The target was a riboflavin biosynthesis reductase from Halalkalibacterium halodurans, possibly a single domain of it.

Target sequence: MLFPYKSAQRKIAMGLISFMPKEKEIKKLQKTIDLYEKETEWELFLWKVEDDYVAVIGVCHLANGDAELHHLGVNPSFRQEGLGKRLIEEVKRRLEGRLLPTKETRAFFDVCQDD

Starting antibody Fv, numbered sequentially along each chain: VH: QVQLVQSGAEVKKPGSSVKVSCKASGGTLSNYYVSWVRQAPGQGLEWMGGIEVEYGETNYAQKFQGRVTITADESTSTAYMELSSLRSEDTAVYYCARKNWLRFSAGMQVWGQGTTVTVSS VL: QSVLTQPPSVSEAPRQRVTISCSGSSSNMENASINWYQQLPGKAPKLLIYYNSNRPSGVSDRFSGSKSGTSASLAISGLQSEDEADYYCAAAGKNLGTIVFGGGTQLTVL

All structures and outcomes described here were computed, and none was measured experimentally.

## Step 1: VH Y55K

Y55, in CDR-H2, packed against target M1, L2 and F3 and hydrogen-bonded to the L2 backbone and to R94. The Y55K variant was predicted to bind the target worse, and the starting design remained the running best. No reliable pose emerged. Lysine probably made a poor replacement for a ring on this nonpolar patch, and its charge may have been unwelcome beside target R94.

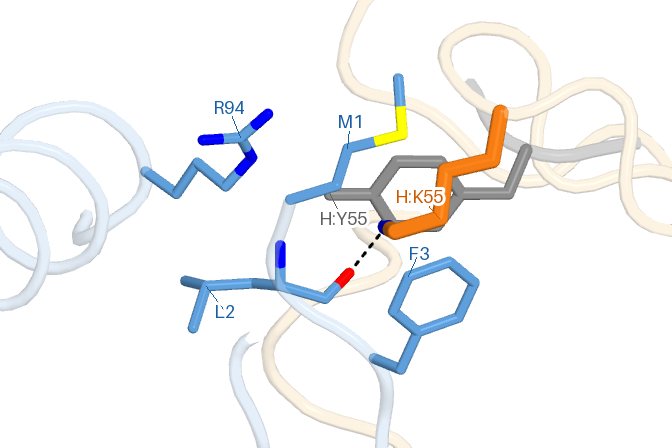
VH Y55K is shown with the old side chain in gray, the new one in orange, and target M1, L2, F3 and R94 in blue. Dashes in these pictures mark polar contacts in a single prediction; the text follows the consensus of the predictions, so the two can differ.

## Step 2: VH N31S

In CDR-H1, N31 hydrogen-bonded to target R93 and rested against R94. The main point about N31S was that it strengthened the predicted interaction, so it entered the running best. Serine still touched target R94 but gave up the bond to R93. Elsewhere, VH E57 met target F3, the VH F104 backbone bonded to E43, and VH W101 traded packing on L2, F3 and F45 for a bond to the L2 backbone. The smaller residue may have let the loops settle differently, since its own contacts did not explain the gain.

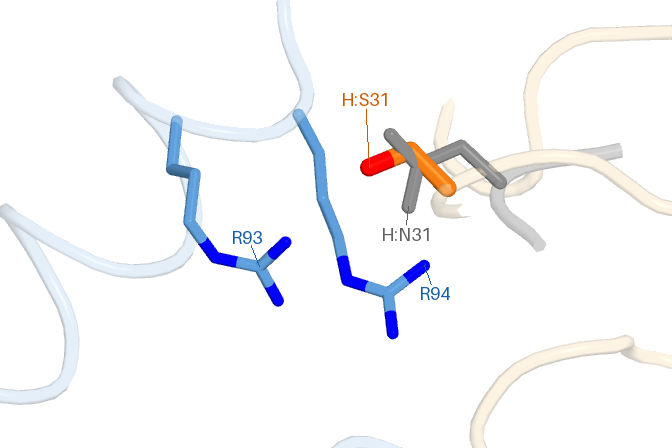
VH N31S is shown with target R93 and R94.

## Step 3: VL S33N

S33, in CDR-L1, lay against target T40. For S33N, the computed verdict was much weaker binding, and serine was retained. The variant could not be placed with confidence, perhaps because the larger amide did not fit where serine approached the target loop.

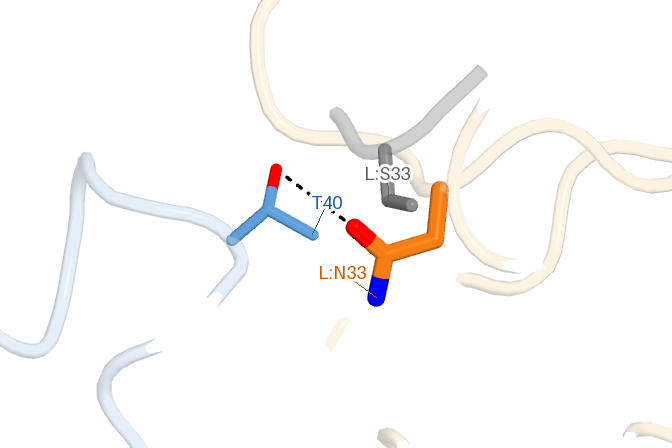
VL S33N is shown with target T40.

## Step 4: VH Y55F

In the running best, Y55 covered target M1 and L2 and hydrogen-bonded to E90, R94 and the L2 backbone. The Y55F variant was expected to bind less well and was set aside. Phenylalanine touched only target M1, while VH E57 left F3 and VH W101 reverted from bonding with L2 to packing on L2 and F45. Because only a hydroxyl had been removed, its hydrogen bonds probably held the ring in place.

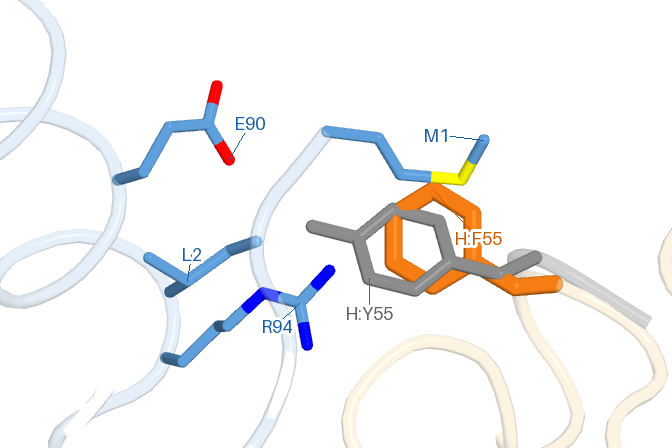
VH Y55F is shown with target M1, L2, E90 and R94.

## Step 5: VL N54R

N54, in CDR-L2, only grazed target A63. N54R strengthened the modelled interaction and was carried forward. Arginine packed against target E41 and L62, formed a salt bridge with E41 and bonded to the H61 backbone. VL N95 also gained hydrogen bonds to target S7. The long, positive side chain apparently reached an acidic surface that lay beyond the range of asparagine.

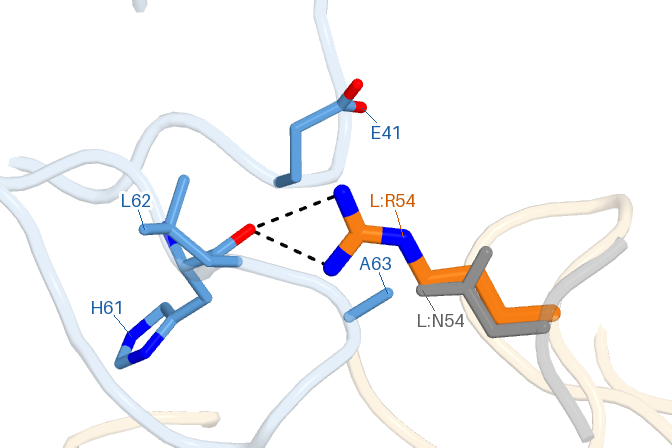
VL N54R is shown with target E41, H61, L62 and A63.

## Step 6: VH N100E

N100, in CDR-H3, hydrogen-bonded to the backbone of target R94. The verdict on N100E was a large fall in predicted binding, leaving the running best unchanged. No dependable pose was found. Glutamate cannot donate a hydrogen bond to a backbone carbonyl as asparagine can, and nearby target E96 may have repelled it.

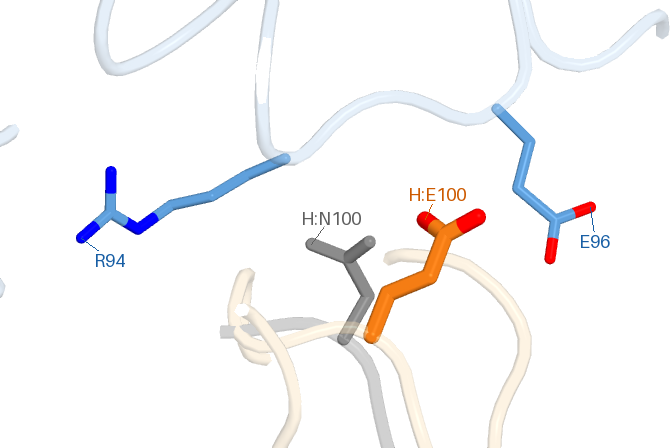
VH N100E is shown with target R94 and E96.

## Step 7: VH R103S

Further along CDR-H3, R103 lay against target H61 and bonded to the G65 backbone. The R103S variant was predicted to bind far worse and was dropped. Its position on the target was uncertain. Serine was presumably too short to make either contact, and it also removed a positive charge from an acidic neighbourhood.

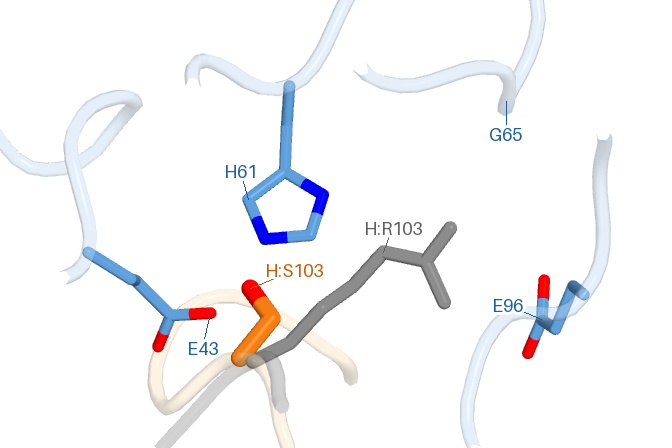
VH R103S is shown with target E43, H61, G65 and E96.

## Step 8: VL R54S

The recently introduced R54 engaged target E41, L62 and the H61 backbone. R54S greatly weakened the computed interaction, so arginine stayed. Serine merely brushed target A63, as asparagine had, and the salt bridge from VH E52 to target R94 also disappeared. The similar behaviour of both short polar residues suggested that this position needed reach, probably helped by positive charge.

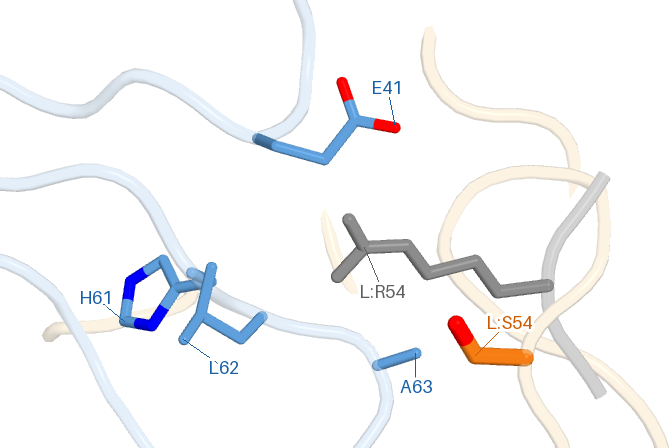
VL R54S is shown with target E41, H61, L62 and A63.

## Step 9: VH Y55K

Lysine was tried again in the updated running best, where Y55 packed on target M1 and L2 and bonded to R94 and the L2 backbone. Predicted binding worsened sharply, and the substitution was rejected. Again there was no trustworthy pose, suggesting that the gains made elsewhere could not offset the loss of tyrosine.

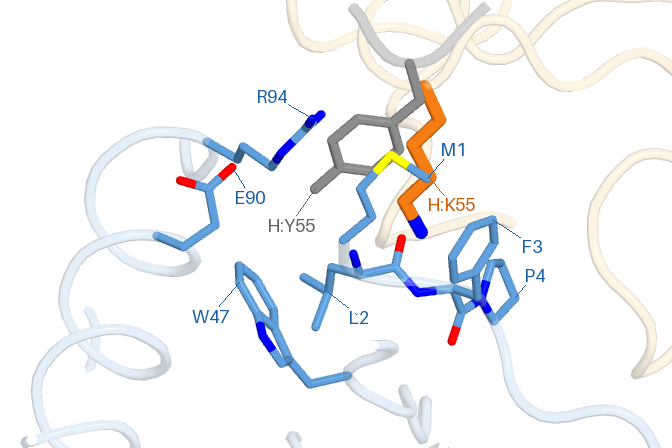
VH Y55K, laid onto the earlier design's pose, is shown with target M1, L2, F3, P4, W47, E90 and R94.

## Step 10: VH E57D

E57, in CDR-H2, packed against target F3. The E57D variant was modelled as binding much worse and was not kept. It yielded no convincing pose. Aspartate preserves the charge but is one methylene shorter, so the length needed to lie against the aromatic ring probably mattered, although this modest contact hardly explained so large an effect.

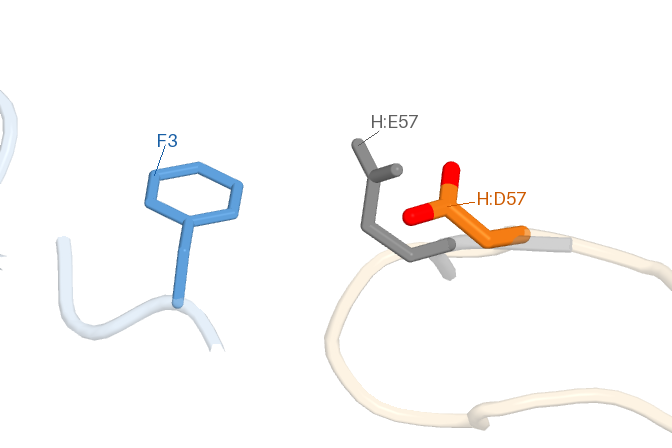
VH E57D is shown with target F3.

## Step 11: VH Y55L

Y55 still joined the target's N-terminal M1 and L2 to R94 through packing and hydrogen bonds. Y55L severely weakened the predicted interaction, and tyrosine remained. The variant had no well-defined placement. Leucine offers nonpolar bulk without a ring or hydroxyl, so hydrophobicity alone seemed insufficient here.

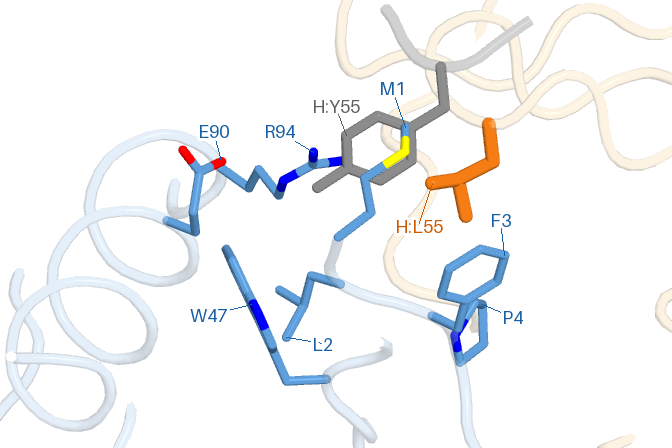
VH Y55L is shown with target M1, L2, F3, P4, W47, E90 and R94.

## Step 12: VL K94R

In CDR-L3, K94 packed against target E37 and T40 and bonded to the backbones of E39 and W42. The computed verdict on K94R was improved binding, and this variant became the running best. Arginine kept the bond to target W42 and exchanged the other contacts for a bond to the Y36 backbone and a salt bridge with E43. Since the charge was unchanged, the gain probably came from the broader guanidinium group, which can engage backbone carbonyls and a carboxylate together.

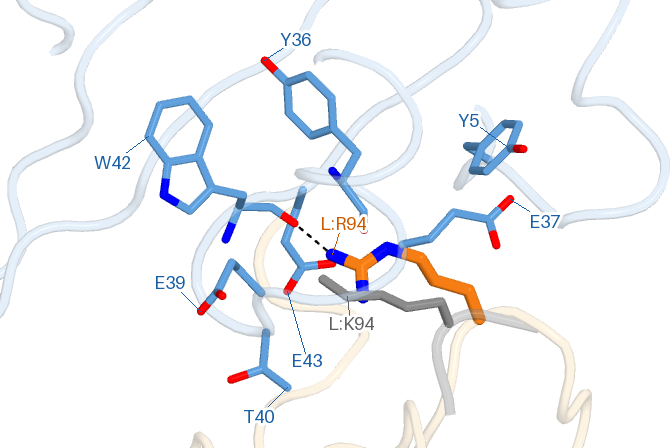
VL K94R is shown with target Y5, Y36, E37, E39, T40, W42 and E43.

## Step 13: VH K99A

K99, in CDR-H3, made no persistent contact with the target. The K99A variant was predicted to bind far worse and was discarded. Alanine made no stable contact either, but VH W101 lost its bond to the target L2 backbone and VH F104 lost its contacts with P4 and E43. Renewed W101 packing and a restored salt bridge from VL R54 to target E41 did not compensate. Lysine may have supported the conformation of the loop.

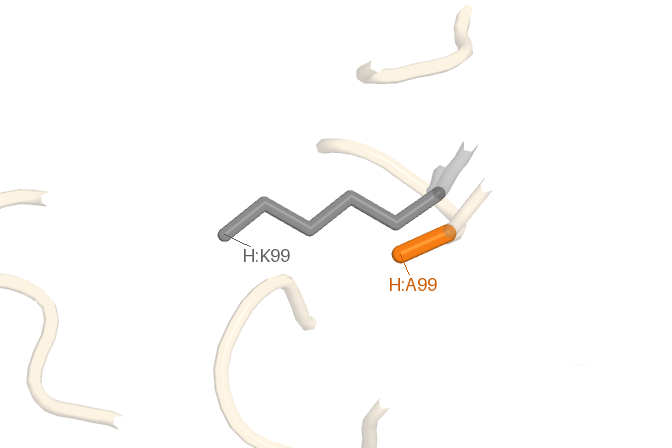
VH K99A is shown alone, with no target residue close enough to be drawn.

## Step 14: VH Y55F

Phenylalanine was revisited with Y55 still packing on target M1 and L2 and bonding to R94 and the L2 backbone. This time Y55F weakened the modelled interaction greatly, and the running best stood. The ring touched target M1 and R94 but made no hydrogen bonds. VH E52 lost its salt bridge to target R94, and VH W101 its bond to L2. As in step 4, the hydroxyl appeared to help organise neighbouring contacts.

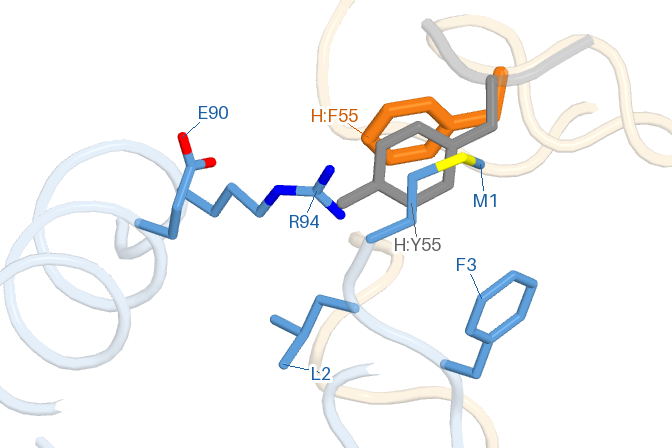
VH Y55F is shown with target M1, L2, F3, E90 and R94.

## Step 15: VH Y55K

Y55, with those same contacts to target M1, L2 and R94, was once more replaced by lysine. Predicted binding fell steeply, and the substitution was not adopted. The pose was again unresolved, consistent with a need for both ring and hydroxyl in every background tested.

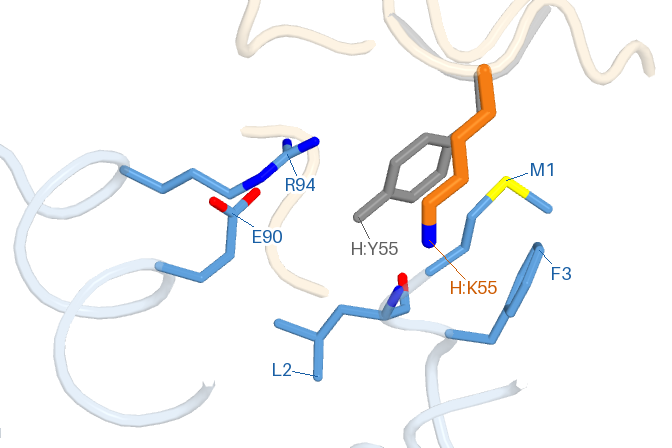
VH Y55K, laid onto the earlier design's pose, is shown with target M1, L2, F3, E90 and R94.

## The final design and the target's preferences

The best design overall came from step 12 and carried VH N31S, VL N54R and VL K94R. It was predicted to bind far better than the starting design, with a confidently modelled interface.

Final sequence: VH: QVQLVQSGAEVKKPGSSVKVSCKASGGTLSSYYVSWVRQAPGQGLEWMGGIEVEYGETNYAQKFQGRVTITADESTSTAYMELSSLRSEDTAVYYCARKNWLRFSAGMQVWGQGTTVTVSS VL: QSVLTQPPSVSEAPRQRVTISCSGSSSNMENASINWYQQLPGKAPKLLIYYNSRRPSGVSDRFSGSKSGTSASLAISGLQSEDEADYYCAAAGRNLGTIVFGGGTQLTVL

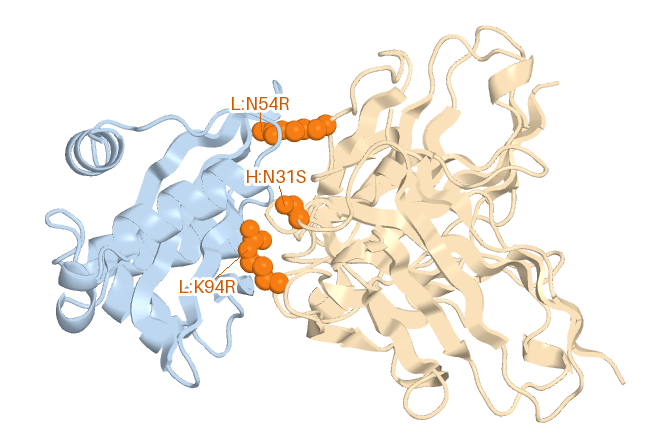
The whole final complex is shown with the target in pale blue, the binder in pale orange and the side chains that differ from the start as orange spheres.

The predictions favoured tyrosine at VH 55, bridging the target's N-terminus and R94, with glutamate at VH 57 against F3 and serine at VH 31. Acidic VH E52 and E54 paired with target R94, and E54 also with R93. In CDR-H3, W101, L102 and F104 supplied nonpolar packing across target P4, F45, V91, R94 and L95. These acidic and nonpolar residues were never substituted, so their importance was inferred from contacts alone.

Around target E41, E43 and H61, the predictions favoured long, basic side chains that could also bond to exposed backbone, namely arginine at VL 54, VL 94 and VH 103. They also favoured keeping a small serine at VL 33, asparagine at VH 100 and lysine at VH 99, despite its lack of steady contact. The changes to avoid were lysine, leucine or phenylalanine at VH 55, added bulk at VL 33, negative charge at VH 100, and shortening of VH 57, VH 99, VH 103 or VL 54.